Designing a minibinder against a PemK/MazF family toxin

The target is a type II toxin-antitoxin system PemK/MazF family toxin from Aureimonas.

Target sequence: MLTAISSATLLRRSPSGTAKRTRRATPIFRRGDIVRVPFPFVETNRTRNRPGLVVSNGTTSSRFGLLWVVMITGAGHEPWPEDVDVGPSHADFGLAIPSRIRVAKIAAISASQASLVGQIDKTILDAVMKRVRAIVGLD

Starting binder sequence: MRKFLEVKLVGRKENSDTGTELEFTFLAFSPDELEIMREALRQAFELIKNSGYTTITMTVSENEVEDDE

Modelled complex:
Amino acid sequence: MLTAISSATLLRRSPSGTAKRTRRATPIFRRGDIVRVPFPFVETNRTRNRPGLVVSNGTTSSRFGLLWVVMITGAGHEPWPEDVDVGPSHADFGLAIPSRIRVAKIAAISASQASLVGQIDKTILDAVMKRVRAIVGLD
Amino acid sequence: MRKFLEVKLVGRKENSDTGTELEFTFLAFSPDELEIMREALRQAFELIKNSGYTTITMTVSENEVEDDE
């Protein structure tokens, strides 16, 4: 079948053979990453991108192509008891407006649908993870 | 135009307020992502089976989305 054994031939054709759709490999995200994910908006011809905080580990992403994200909402919305405020450093994390991490709203989506926005700091991530474990009964 | 599948699980505890609901949303935009969704559902079930939720509502919707440029 493929008998192209001549390695010298491959050297000349500019080994950029990955110029097409570089997203063939599923991106790897880590717990604490802030990502944008498409979310359905059923009355339009397109999805809306929404921010979320990755709470799954990198193994889940690399083995299954799967992210678990906690949805992030604007701080102008009514707070829920489980919300975690992002605080005044939201722009450092890649969030354009003051935001809350809504732990009670969890989404699962293909990692290939997500794009990196930023990274939450460790203190906030620890608070989120504690509340996630409590709300799903792993405390 | 392409279709996507949305599965939503809402768990409620008996006598709970709105703030004690837990919502999972799963999206699949292609046949390859359906297997990912199945694994996500398996993980969600493992998480909630011991969490004290007494009612679980599952809804499945098929919608259309315009292809991204």

All structures here, and the binding outcomes drawn from them, are computed rather than measured.

What would you expect if F4T/F24D/Q43A were applied to the starting binder?

Prediction: Expect much weaker binding. In the starting design, binder F4 rests on target P40, binder F24 on target W68 and I106, and binder Q43 hydrogen-bonds to that same tryptophan. The variant cannot be placed reliably on the target. Burying a charged aspartate against nonpolar side chains is a plausible cause, though any of the mutations may contribute. The starting binder remains the working design.

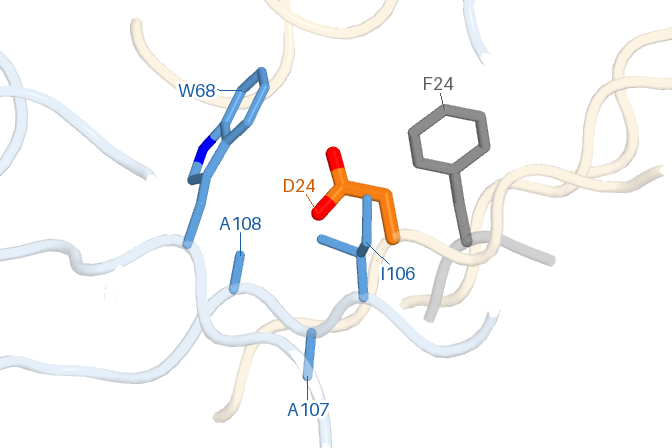
F24D, with the old side chain in gray, the new one in orange, and target W68, I106, A107 and A108 in blue. Dashes in these pictures mark polar contacts in a single prediction; the text goes by what most predictions agree on, which may be fewer bonds.

Is the interaction with the target likely to be reinforced by S51A?

Prediction: No, it is likely left as is. The binder's loop serine lies against target V136, while alanine only grazes V136 and G137. The hydroxyl seems to contribute little here, and the mutation is not kept.

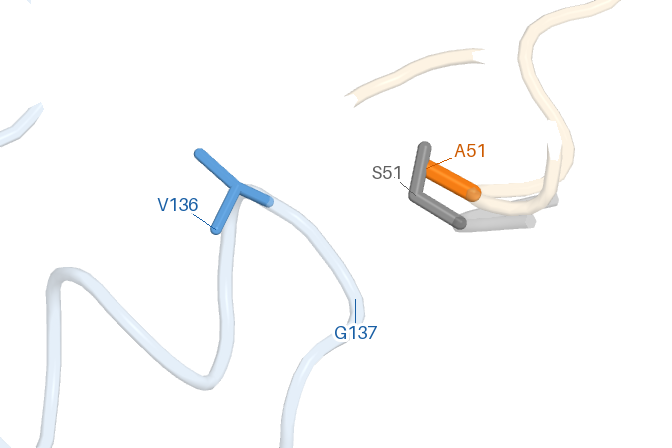
S51A beside target V136 and G137.

Is the G19Y variant a gain or a loss for binding, in your view?

Prediction: Seemingly a gain. Neither glycine nor tyrosine at this position in the binder's second strand keeps contact with the target. Elsewhere, binder E33 gains packing against target Q113, but the binder's helix loses contacts with target F64 and L66 and its hydrogen bond to W68. These changes do not explain the gain. G19Y enters the working design.

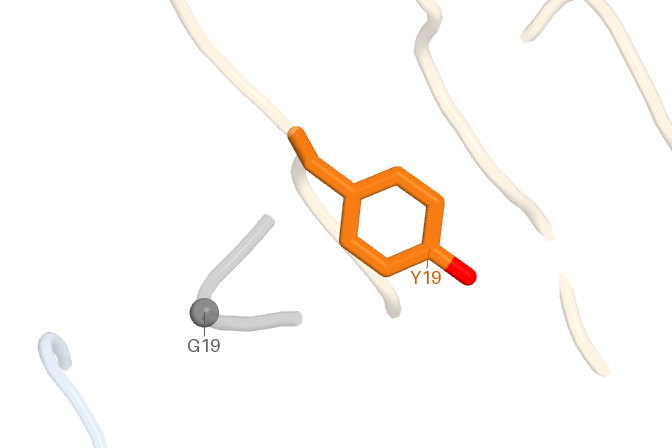
G19Y, with the old binder laid onto the new pose and no target residue near enough to draw.

Is E21L/F24D/F26K worth making?

Prediction: Probably not; binding is predicted to fall sharply. All these positions lie in the binder's second strand, where E21 only brushes the target but F24 and F26 cover target W68, I106 and A108. No dependable complex emerges for the variant. Charged groups probably suit this nonpolar patch poorly, since burial strips them of water, but no single mutation is isolated. The working design stands.

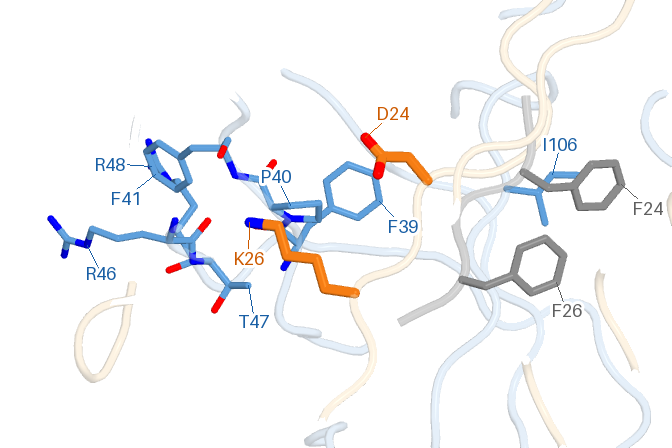
F24D and F26K laid onto the earlier design's pose, with target residues including F39, P40, T47 and I106.

Is F29L favourable or unfavourable for binding?

Prediction: Unfavourable. Binder F29 reaches from a loop to lie against target P38 and Q113, which leucine hardly reaches. Binder E6 and T25 also lose contact with target P40, and renewed helix contacts with target F64 and L66 apparently do not compensate. The broad phenyl ring seems to fill this spot better than a smaller, branched side chain, and F29 stays.

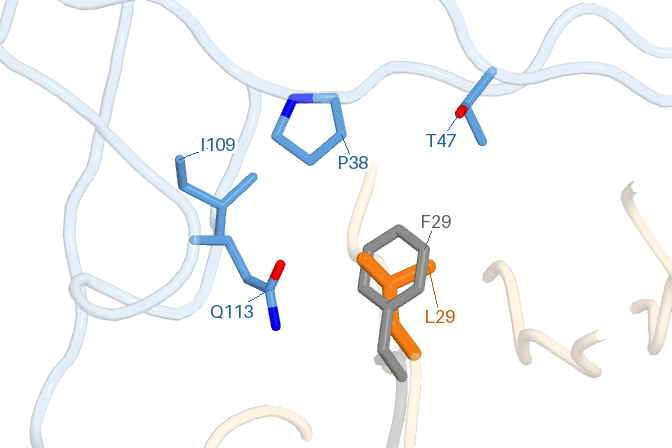
F29L among target P38, T47, I109 and Q113.

How does L27I compare with the working design?

Prediction: It probably matches it. Both isomers sit against target P40 and I109 and keep the second strand's backbone hydrogen bond to target A108. Isoleucine adds contact with target F39, while binder E33 loses its packing on target Q113. Either aliphatic shape appears acceptable, and L27 is retained.

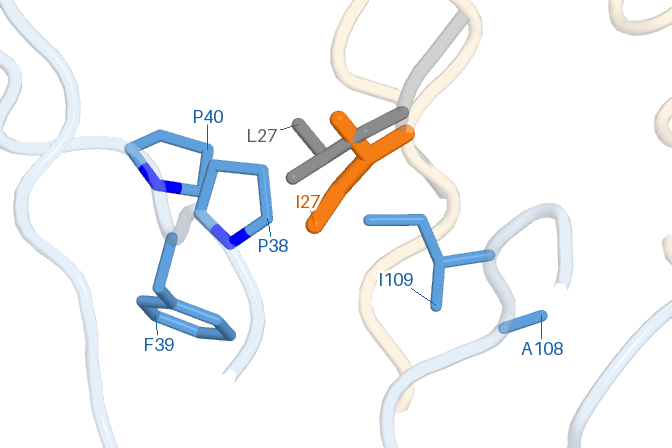
L27I with target P38, F39, P40, A108 and I109.

What would you expect from applying E21L/L22F/F29A?

Prediction: Expect far weaker binding. Binder L22 nestles among target A104, I106 and I135, whereas binder E21 is only marginally involved. The variant has no trustworthy modelled placement. Phenylalanine may crowd the leucine's site, and alanine at binder position 29 removes the ring that met target P38, but these effects cannot be separated. None of the mutations is kept.

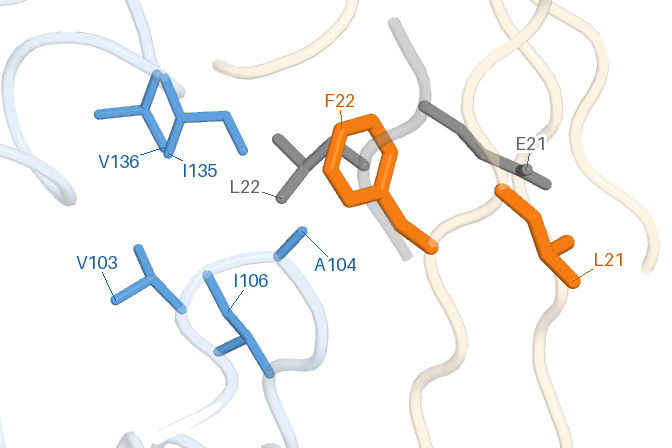
L22F and E21L laid onto the earlier design's pose, near target V103, A104, I106, I135 and V136.

Is F24M likely to reinforce the interaction?

Prediction: Yes, likely by a large margin. Methionine itself touches target W68 and I106 more lightly than phenylalanine does. The new contacts appear elsewhere: binder T20 meets target I135, and binder I36 settles against target G65 and L66. A flexible side chain may let the strand and helix seat better while keeping the site nonpolar, which aspartate would not. F24M joins G19Y in the working design.

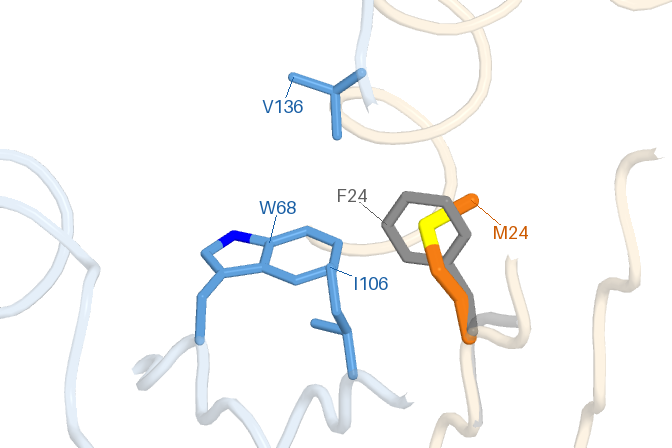
F24M next to target W68, I106 and V136.

Would you call the F29H variant a gain or a loss?

Prediction: Seemingly a large loss. Binder F29 now contacts target P38, T47 and Q113, and histidine keeps only Q113. Binder I36 also comes away from target G65, L66 and S110, although binder E23 gains a salt bridge to target K105. Taken with F29L, this suggests that the site prefers a ring that is both large and nonpolar. F29 stays.

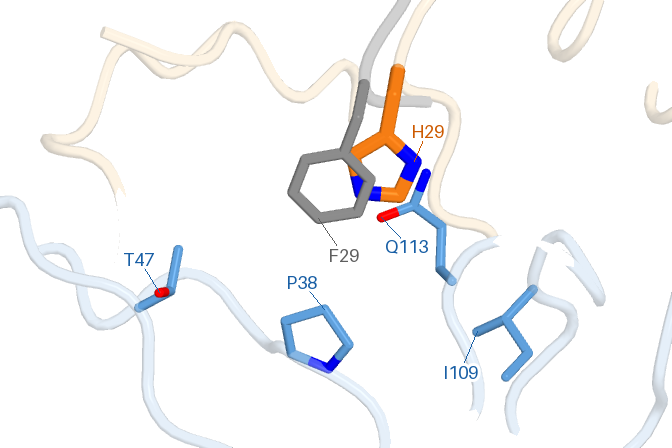
F29H among target P38, T47, I109 and Q113.

Would T25F/A40G/N63G be worth it?

Prediction: Not for binding; no change is expected. At binder position 25, phenylalanine trades target P40 for K105 but keeps F39 and the backbone hydrogen bonds to I106 and A108. The glycines loosen the helix's contact with target L66 and W68 and the third strand's with target N45, while binder E64 gains a backbone bond to N45. Small gains and losses may cancel, and the variant is set aside.

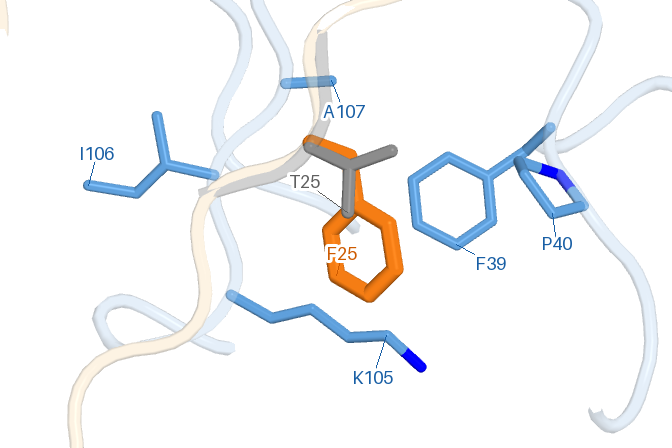
T25F with target F39, P40, K105, I106 and A107.

Would you judge L27F/N63R/V65L favourable or unfavourable?

Prediction: Strongly unfavourable. Phenylalanine at binder position 27 touches target F39 and P40 but gives up I109 and the backbone hydrogen bond to A108. Binder R63 bonds to the backbone of target F41, and binder L65 meets target R46 and T47, without rescuing the variant. Since leucine and isoleucine both preserve the strand pairing, the bulkier ring is a reasonable suspect, though it is not tried alone. Nothing is carried forward.

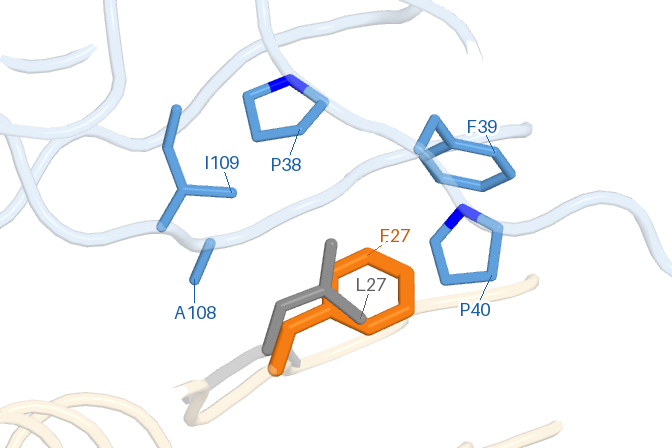
L27F with target P38, F39, P40, A108 and I109.

How does K8R/E62L/V65Q fare against the working design?

Prediction: It probably outperforms it. Binder positions 8 and 62 have no lasting target contact before or after. Nor does V65 in the working design, but glutamine there lies against target P40, N45 and R46 and hydrogen-bonds to N45, T47 and the backbone of F41 and T47. Binder E66 and D68 gain backbone bonds to target T47, and binder R2 bonds to target Q113. An amide that both donates and accepts hydrogen bonds plausibly suits this polar edge, although the gain belongs to the mutations as a set. All three enter the working design.

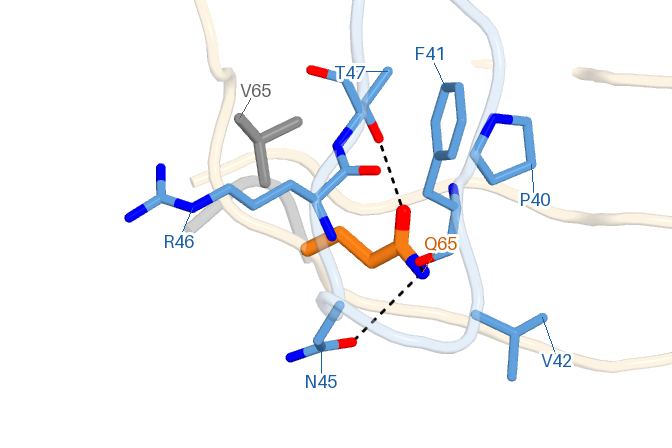
V65Q beside target P40, F41, V42, N45, R46 and T47.

What would you expect if A40G were applied by itself?

Prediction: Expect roughly unchanged binding. The methyl group of binder A40 leans from the helix onto target L66, whereas glycine only skims L66 and W68. That small contact appears dispensable, in keeping with the earlier variant containing A40G. The working design keeps alanine.

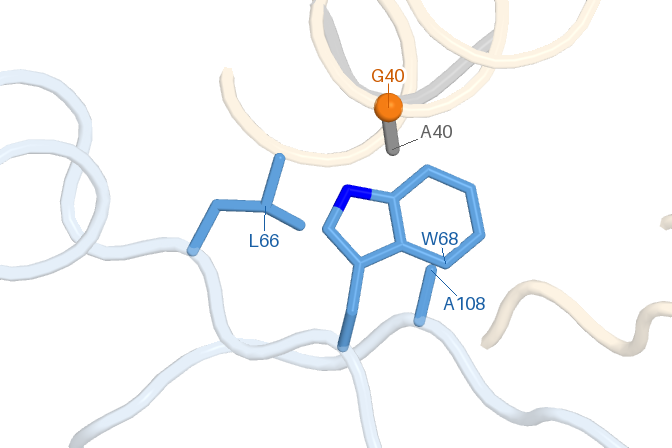
A40G near target L66, W68 and A108.

Is the interaction likely to be reinforced by T18D/E35A/N63G?

Prediction: No, it is likely undermined. These binder positions, in the second strand, helix and third strand respectively, make no persistent target contact beforehand, and afterwards only the glycine grazes target N45. However, binder F4 shifts from target P40 to N45, R46 and T47, binder Q65 also loses target P40, and binder F29 loses target I109. The cost seems indirect and cannot be assigned to one mutation. The variant is dropped.

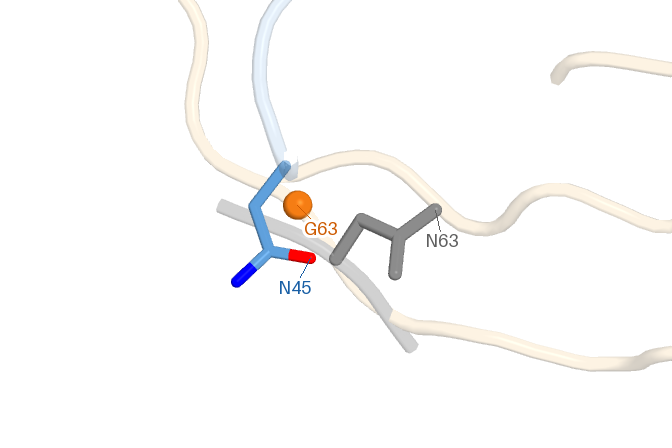
N63G beside target N45.

In your view, is Q43L/S51D/E66R a gain or a loss?

Prediction: Seemingly a heavy loss. In the working design, binder Q43 hydrogen-bonds to target W68, binder S51 brushes target V136 and G137, and binder E66 forms a salt bridge with target R46. The variant finds no convincing bound arrangement. Leucine cannot make the glutamine's hydrogen bond, aspartate brings charge near a valine, and arginine would face another positive charge, so each could contribute. The working design is unchanged.

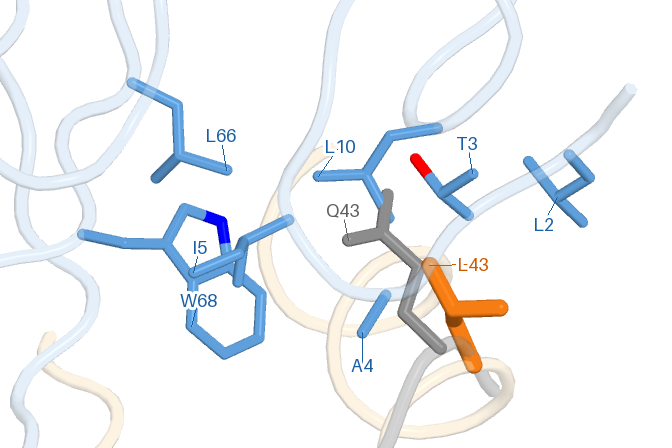
Q43L with target residues including I5, L10, L66 and W68.

Is F4H favourable or unfavourable for binding?

Prediction: Unfavourable. Binder F4, in the first strand, rests on target P40, while histidine leaves the proline and only faintly contacts target N45 and T47. Binder Q65 loses its contact with target P40 and its bond to the F41 backbone, although binder T25 and L27 gain some packing. A nonpolar ring probably suits the proline better and may help hold the glutamine in place. F4 stays.

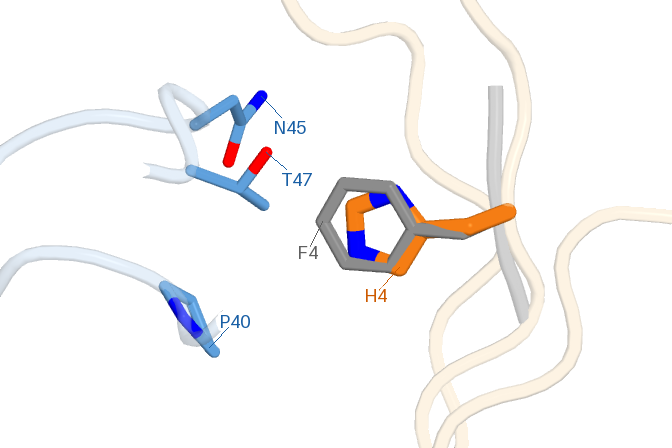
F4H near target P40, N45 and T47.

The best design overall carries K8R/G19Y/F24M/E62L/V65Q. It is predicted to bind far better than the starting binder, and its interface is modelled with confidence.

Final binder sequence: MRKFLEVRLVGRKENSDTYTELEMTFLAFSPDELEIMREALRQAFELIKNSGYTTITMTVSLNEQEDDE

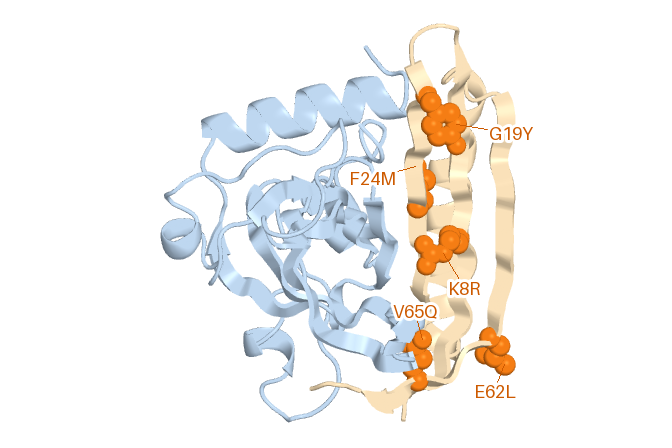
The final complex, with the target in pale blue, the binder in pale orange, and side chains that differ from the start as orange spheres.

The predictions favour a binder whose second strand pairs, through the backbone of positions 23, 25 and 27, with target A104, I106 and A108. Nonpolar side chains line this pairing: leucine at binder position 22, phenylalanine at 26, and leucine or isoleucine at 27, with flexible methionine preferred to phenylalanine at 24. Phenylalanine is favoured at binder positions 4 and 29, against target P40 and P38. Tyrosine at binder position 19 also helps, for reasons the contacts do not reveal.

In the favoured helix, binder I36 and L47 supply nonpolar contact with target L66 and L138, while binder E33 and Q43 hydrogen-bond to target Q113 and W68. Along target N45 to R48, the best model uses polar chemistry, with an amide at binder position 65 and acidic residues at 66 and 68 facing the arginines. Binder positions 40 and 51 tolerate smaller side chains. The predictions argue against histidine at binder positions 4 or 29 and leucine at 29. Less certainly, because these changes come only in combinations, they argue against charge at 24 or 26, bulky rings at 22 or 27, leucine at 43, aspartate at 51 and a positive charge at 66.